Client: The target is an archaeal DUF424 domain-containing protein.

Target sequence: MSWFFIKLHTSPNGVVLAVCDAELLGKTIEAEDGLKLEVSEKFYGGEKVDEEELIRLLSEASFSNLLGEKAVKIAIDNGFAHPNSVISFGGVPHLIIMHL

Starting antibody Fv, with heavy (H:) and light (L:) chains each numbered sequentially: VH: EVQLQQSGAELVRPGASVKLSCTASGFSITEAAIHWVKQRPEQGLEWIGRIIPSSGNTRYAPKFQDKATITADTSSNTAYLQLSSLTSEDTAVYYCTRFGSFPKGELDYWGQGTTLTVSS VL: DIQMTQTTSSLSASLGDRVTISCRASQDILLALNWYQQKPDGTVKLLIYYAFILESGVPSRFSGSGSGTDYSLTISNLEQEDIATYFCQQGLSDRITFGGGTKLEIK

Folding the sequences together gives this model.
Amino acid sequence: MSWFFIKLHTSPNGVVLAVCDAELLGKTIEAEDGLKLEVSEKFYGGEKVDEEELIRLLSEASFSNLLGEKAVKIAIDNGFAHPNSVISFGGVPHLIIMHL
Amino acid sequence: EVQLQQSGAELVRPGASVKLSCTASGFSITEAAIHWVKQRPEQGLEWIGRIIPSSGNTRYAPKFQDKATITADTSSNTAYLQLSSLTSEDTAVYYCTRFGSFPKGELDYWGQGTTLTVSS
Amino acid sequence: DIQMTQTTSSLSASLGDRVTISCRASQDILLALNWYQQKPDGTVKLLIYYAFILESGVPSRFSGSGSGTDYSLTISNLEQEDIATYFCQQGLSDRITFGGGTKLEIK
Repeated sequence: MSWFFIKLHTSPNGVVLAVCDAELLGKTIEAEDGLKLEVSEKFYGGEKVDEEELIRLLSEASFSNLLGEKAVKIAIDNGFAHPNSVISFGGVPHLIIMHL
Repeated sequence: EVQLQQSGAELVRPGASVKLSCTASGFSITEAAIHWVKQRPEQGLEWIGRIIPSSGNTRYAPKFQDKATITADTSSNTAYLQLSSLTSEDTAVYYCTRFGSFPKGELDYWGQGTTLTVSS
Repeated sequence: DIQMTQTTSSLSASLGDRVTISCRASQDILLALNWYQQKPDGTVKLLIYYAFILESGVPSRFSGSGSGTDYSLTISNLEQEDIATYFCQQGLSDRITFGGGTKLEIK
């Protein structure tokens, strides 16, 4: 069973859903050019959820920021974004969705 | 505690060069990118460029490509900004700042600034 | 490069007022918009990241909003300590850029 950390960031313009694969939280991802980016606990560090709950949250969000192979695959497989929208950082998929 | 400690104020003549320093504490500069930002009196903030100290990779704004050289010494946890062929236009406060987390793009810690005065 | 525009260069307001500072990007920046406060002594700190998320320790009277190309910073119940210059900055591109700044003064 795959687990995800999620955090809801509310604003007058809607809800931003931050999601990362559970194993990534607080880790550092390194790109080919040597750039190292920490997976921010302040942005992604919220509740731990399973795939079913993640799909429900994606259907309700105004914007989503997803980091990790598993989270991004779920979003693509459930039709929230096209595979061409995915950007890779250090071999880790990253996806930003503007939900219409 | 994360801090960026910058070198002291400089007064220099036109045509000279200067090297400003930015020493990190509370983290290793190999874990981040270090950016340099210029602010002339009564002006806004201008991005100069950045270094990724772990690789030595640099990137500069086009305006500063022939003016600035950014380096780092990982053994002393220090980044440097060298400015050459100084003119009165280089009179400014120079900041170093850290970039190192997702979501991307925020500069979460700033040095106190170094005042450079180029006096003819 | 992505250009950031703050059309208002200075504002004067009274204590307790609500003020709004605008920032426009030359293209969609996907909420990658940050706000910084520069105090009169030159100290710069991050206030808001990802358009509306408050940095730790920032008072709740600060809020951010916007999407696409149009963003704003709102300060409610203005206090003396809010005298500062406020800058927006896009973080979408590796070549980061700043708005021109909005200087806030209290009458």

Consultant: All structures here are predicted, and every change in binding is a model's assessment of them, not a measurement.

Client: What do L:Y49F, L:Y50M and L:F52W do together?

Consultant: They are predicted to be about neutral, so the starting design stays the baseline. L:Phe49 shifts from target Lys42 to Phe43. L:Met50 gives up tyrosine's hydrogen bond to target Asn65 and lies against Phe63 and Ile96, while L:Trp52 leaves the target's His9 strand for Phe63. The new hydrophobic contacts may offset those lost.

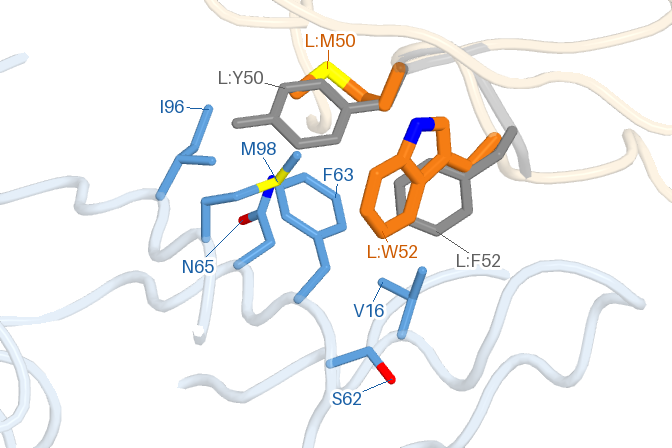
L:F52W and L:Y50M near target Phe63, Asn65 and Ile96, with old side chains gray, new ones orange and target residues blue. Each close-up shows one of several predicted models, with close polar atoms joined by dashes; the text follows the consensus of the predictions, so the two can differ.

Client: What about H:S101I, H:F102E and H:P103F?

Consultant: Computed binding goes down sharply, and the model cannot place the antibody reliably. In the baseline, H:Ser101 touches target Glu38, H:Pro103 touches Phe43, and H:Phe102 sits among Leu37, Val39, Tyr44, Leu67, Phe89 and His94. A charge in that largely hydrophobic pocket is plausibly costly, though any of these CDR-H3 replacements could contribute.

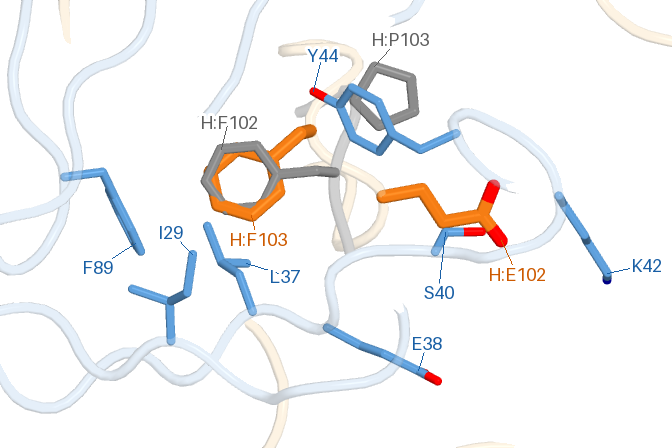
H:F102E and H:P103F with target Leu37, Tyr44 and Phe89.

Client: And H:I52V with L:Y50F and L:F52L?

Consultant: This mutant ranks higher and becomes the baseline. H:Val52 keeps target Gly34 and Leu35 but lets go of Asp33. L:Phe50 loses the hydrogen bond to target Asn65, yet rests against it, Val16 and Ile96. The smaller L:Leu52 bridges target Val16 and Phe63. CDR-L2 may fit this hydrophobic surface better, but no single replacement can take the credit.

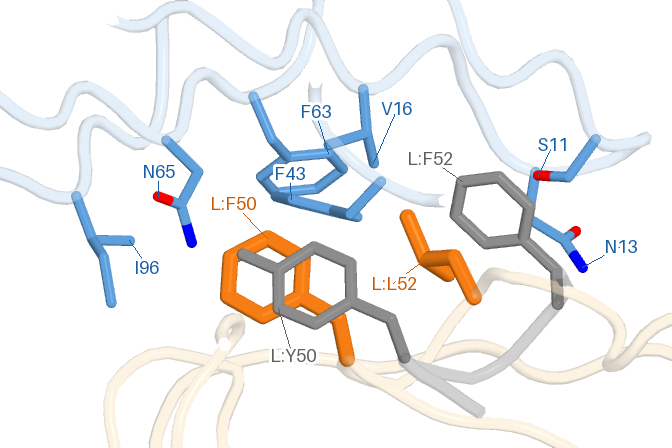
L:Y50F and L:F52L beside target Val16, Phe63, Asn65 and Ile96.

Client: How do H:S101G, L:F50L and L:L52F fare?

Consultant: Predicted affinity is much lower, with no trustworthy binding position. The baseline's H:Ser101 only grazes the target, whereas L:Phe50 and L:Leu52 both cover target Val16. Swapping ring and branched chain might spoil that fit, but this mutant cannot separate the causes.

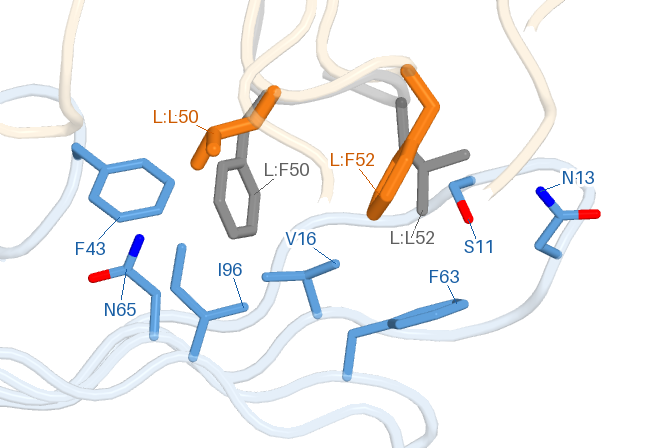
L:L52F and L:F50L near target Val16, Phe63 and Ile96.

Client: What happens with H:F102Y alone?

Consultant: It ranks lower. The tyrosine gains hydrogen bonds to target His94 and, through the backbone, Ser40, but loses Tyr44, which H:Pro103 now touches. H:Val52 also slips off target Gly34. Burying a hydroxyl in this pocket may cost more than the new bonds repay.

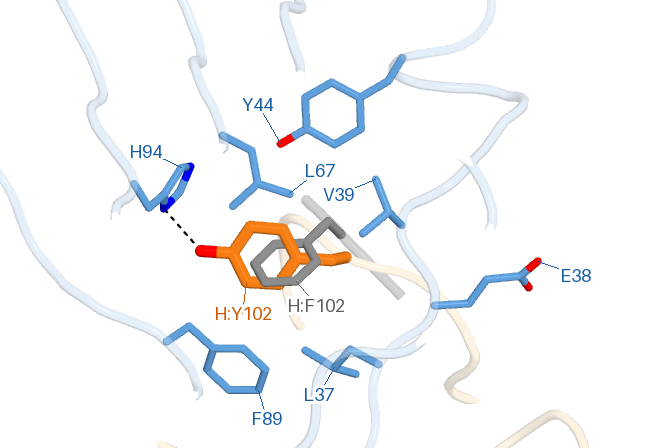
H:F102Y among target Leu37, Tyr44, Leu67, Phe89 and His94.

Client: And combining H:G100V, L:F50Y and L:I53M?

Consultant: The combination is predicted to be strongly deleterious. H:Val100 retains the backbone bond to target Glu38, L:Met53 keeps isoleucine's partners, and L:Tyr50 regains the Asn65 bond while trading Val16 for Phe43. The light framework loses target Pro12 and Asn13 but gains Phe63. Valine might strain a loop shaped around glycine, though the contacts do not clearly explain so large a drop.

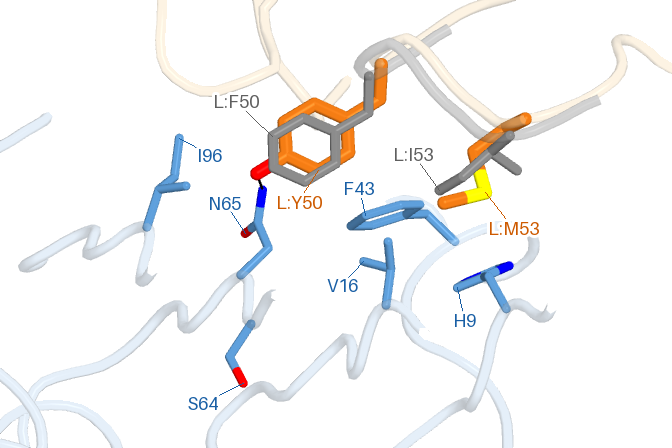
L:F50Y and L:I53M near target His9, Val16, Phe43 and Asn65.

Client: What does H:S54Y do in CDR-H2?

Consultant: Computed binding goes down. Serine hydrogen-bonds to the backbone of target Gly34, whereas tyrosine simply leans on Gly34 and Lys36. That added surface seems a poor exchange for a short polar link.

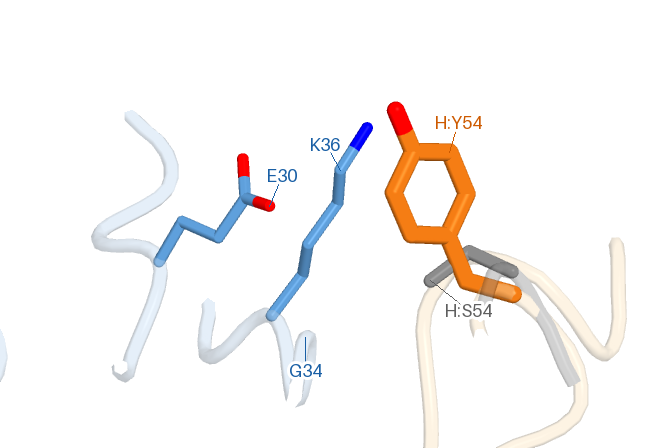
H:S54Y beside target Gly34 and Lys36.

Client: And L:L31Y in CDR-L1?

Consultant: This mutant is less likely to bind, by the model. Tyrosine keeps leucine's contact with target Phe63 and also reaches Met98, so the contacts leave the decline unexplained.

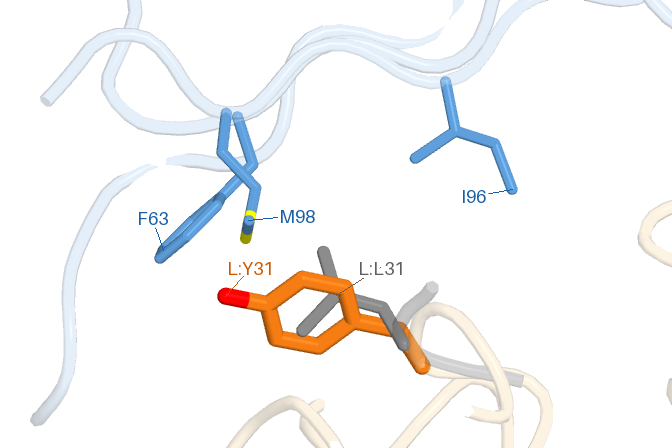
L:L31Y with target Phe63, Ile96 and Met98.

Client: What about H:S101G by itself?

Consultant: Predicted affinity is much higher, making this the new baseline. Like serine, glycine only brushes target Leu37 and Glu38. The changes lie elsewhere: the H:Pro103 backbone now hydrogen-bonds to target Asn65 and L:Leu30 reaches Ile96, although H:Phe99 loses Leu35. Glycine's backbone freedom probably lets CDR-H3 settle better. This also points to the light-chain swap as the trouble in the earlier mutant containing H:S101G.

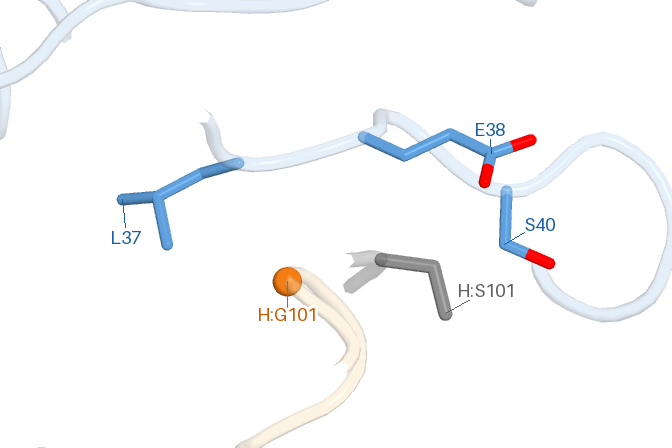
H:S101G near target Leu37, Glu38 and Ser40.

Client: How does H:R50Y compare?

Consultant: It ranks far lower. The arginine forms a salt bridge with target Asp33, which the uncharged tyrosine hardly reaches. Losing that charge pairing is the likely cause.

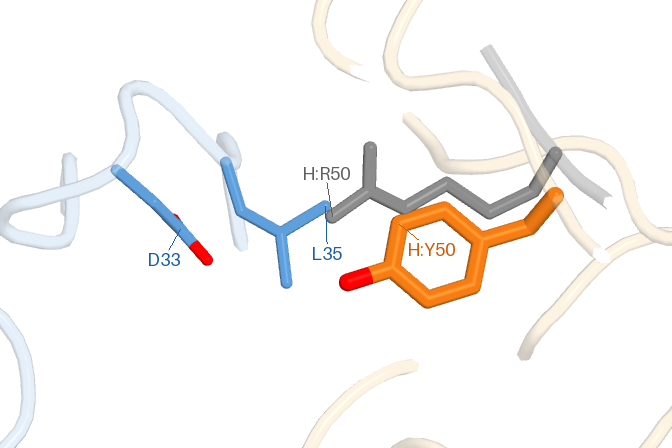
H:R50Y beside target Asp33 and Leu35.

Client: And H:K104P, L:F50Y and L:D94S?

Consultant: Together they send computed binding steeply down. H:Pro104 loses lysine's faint contact with target Phe89 and His94. L:Ser94 removes a negative charge near target Asp33, but also the contact with Leu35. L:Tyr50 hydrogen-bonds to target Asn65, while H:Pro103 no longer does. A stiffer CDR-H3 or competition for Asn65 could be responsible, though neither is isolated.

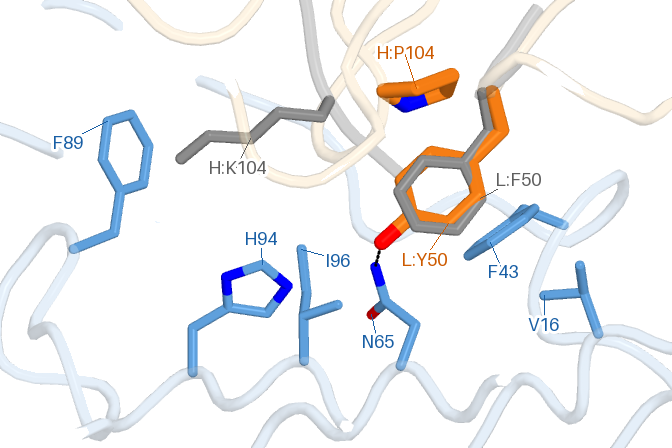
L:F50Y and H:K104P with target Asn65, Phe89 and His94.

Client: What does L:F50E do?

Consultant: It is predicted to be highly deleterious. Glutamate hydrogen-bonds to target Asn65 and touches Phe43, but abandons Val16 and Ile96. H:Pro103 loses its Asn65 bond, and L:Tyr49 loses target Lys42. A carboxylate seems ill suited to a patch that accommodates uncharged rings and methionine.

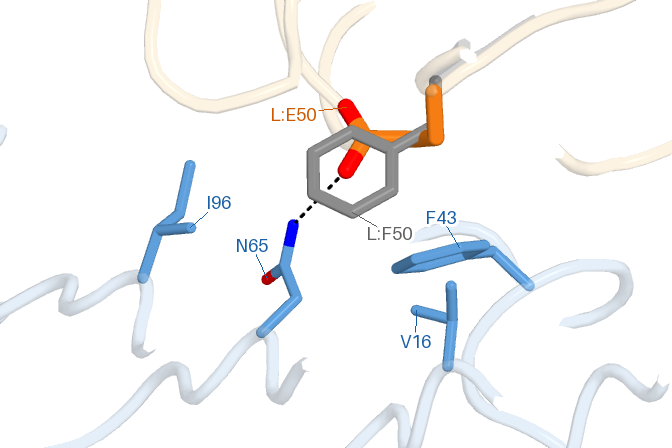
L:F50E among target Val16, Phe43, Asn65 and Ile96.

Client: And L:I53V?

Consultant: Predicted affinity is essentially unchanged, and the baseline stays. Valine keeps target His9 and trades Phe43 for Val16, while L:Leu52 gains Asn13 and L:Leu30 loses Ile96. Either branched hydrophobic side chain appears adequate here.

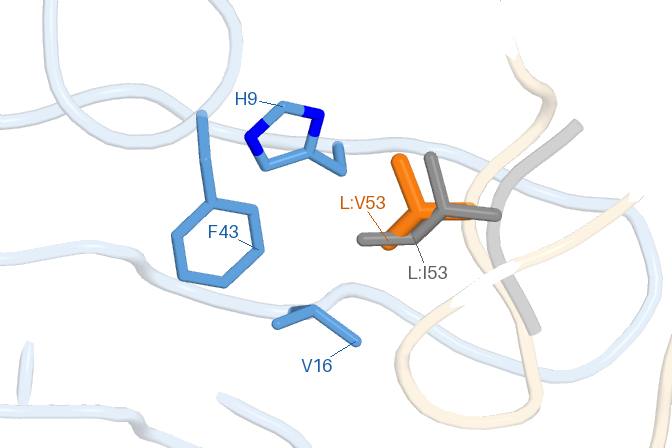
L:I53V near target His9, Val16 and Phe43.

Client: What about H:F102M?

Consultant: The model finds this mutant far less likely to bind. Methionine retains target Tyr44, Leu67, His94 and the Glu38 backbone bond, but misses Leu37 and Phe89. The bond from H:Pro103 to target Asn65 also goes. A flexible chain presumably fills the pocket less well than a flat ring.

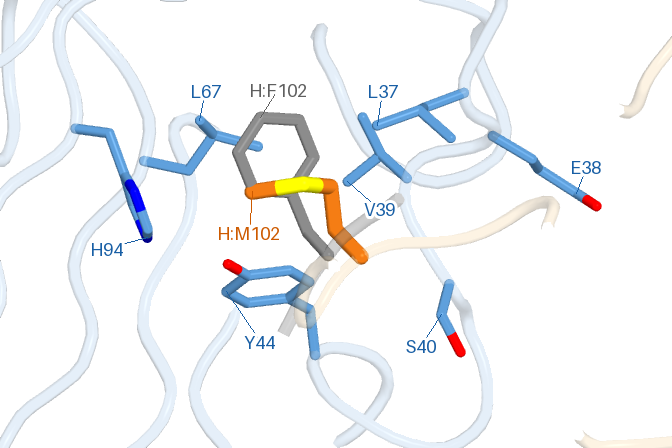
H:F102M among target Leu37, Tyr44, Leu67 and His94.

Client: How do H:A33L, L:L31Y and L:E55Q fare?

Consultant: They rank much lower, and the complex has no dependable predicted arrangement. Leucine may crowd target Leu35, which H:Ala33 only skims, and glutamine cannot keep the salt bridge from L:Glu55 to target Lys42. L:L31Y was already unfavorable alone on an earlier baseline, but each replacement's share here is unknown.

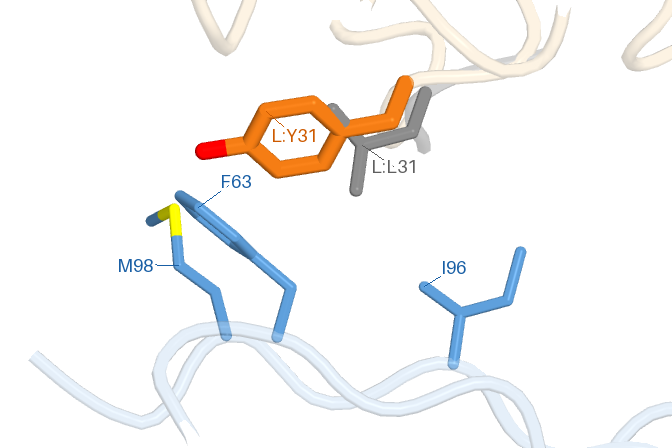
L:L31Y near target Phe63, Ile96 and Met98.

Client: And H:R59L, H:R98N and L:D94T?

Consultant: Computed binding falls heavily, and the model settles on no convincing placement. In the baseline, H:Arg59 forms a salt bridge with target Asp33, H:Arg98 lies just within reach of Glu38, and L:Asp94 touches Leu35. Removing positive charge near those acidic residues is a plausible cause, although the replacements cannot be judged separately.

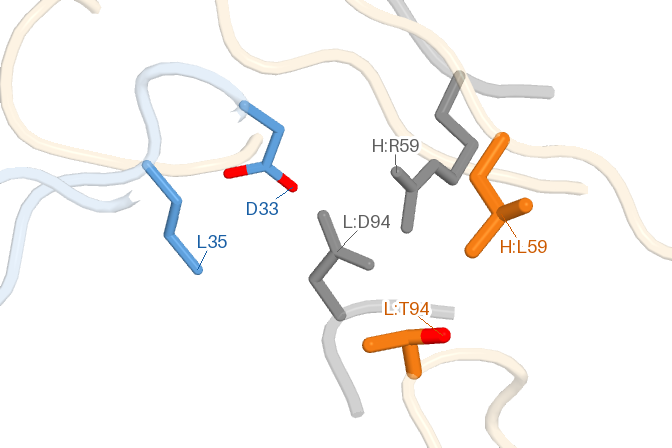
L:D94T and H:R59L beside target Asp33 and Leu35.

Client: Which design is best overall?

Consultant: The one carrying H:I52V, H:S101G, L:Y50F and L:F52L. It ranks far above the start, and its interface is confidently predicted.

Final sequence: VH: EVQLQQSGAELVRPGASVKLSCTASGFSITEAAIHWVKQRPEQGLEWIGRIVPSSGNTRYAPKFQDKATITADTSSNTAYLQLSSLTSEDTAVYYCTRFGGFPKGELDYWGQGTTLTVSS VL: DIQMTQTTSSLSASLGDRVTISCRASQDILLALNWYQQKPDGTVKLLIYFALILESGVPSRFSGSGSGTDYSLTISNLEQEDIATYFCQQGLSDRITFGGGTKLEIK

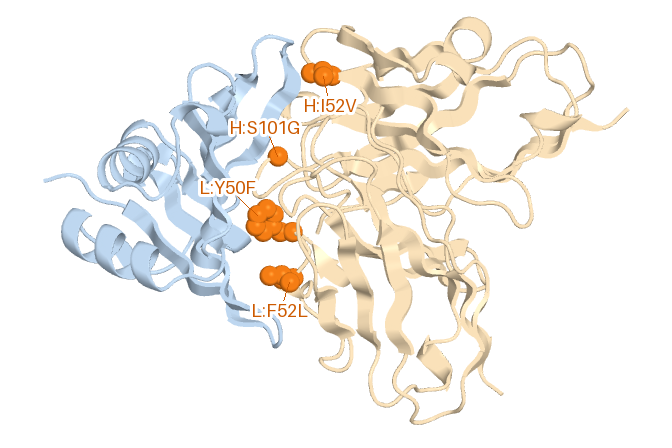
The whole final complex, target pale blue and binder pale orange, with side chains that differ from the start as orange spheres.

Client: So what does this target want from a binder?

Consultant: The predictions favor phenylalanine at H:102, filling the pocket of target Leu37, Tyr44, Leu67, Phe89 and His94, with its backbone bonded to Glu38. Beside it they favor glycine at H:101, which appears to help H:Pro103 reach target Asn65.

On the light chain, they favor hydrophobic cover for target Val16, Phe43, Phe63 and Ile96, supplied by L:Phe50, L:Leu52, L:Leu31 and isoleucine or valine at L:53. At the edges they favor complementary charge, most clearly H:Arg50 against target Asp33. H:Arg59 at that aspartate and L:Glu55 at target Lys42 look useful too, on less direct evidence.

They argue against tyrosine or methionine at H:102, glutamate at L:50, and tyrosine at H:50, H:54 or L:31. Extra contacts or hydrogen bonds do not by themselves raise predicted affinity.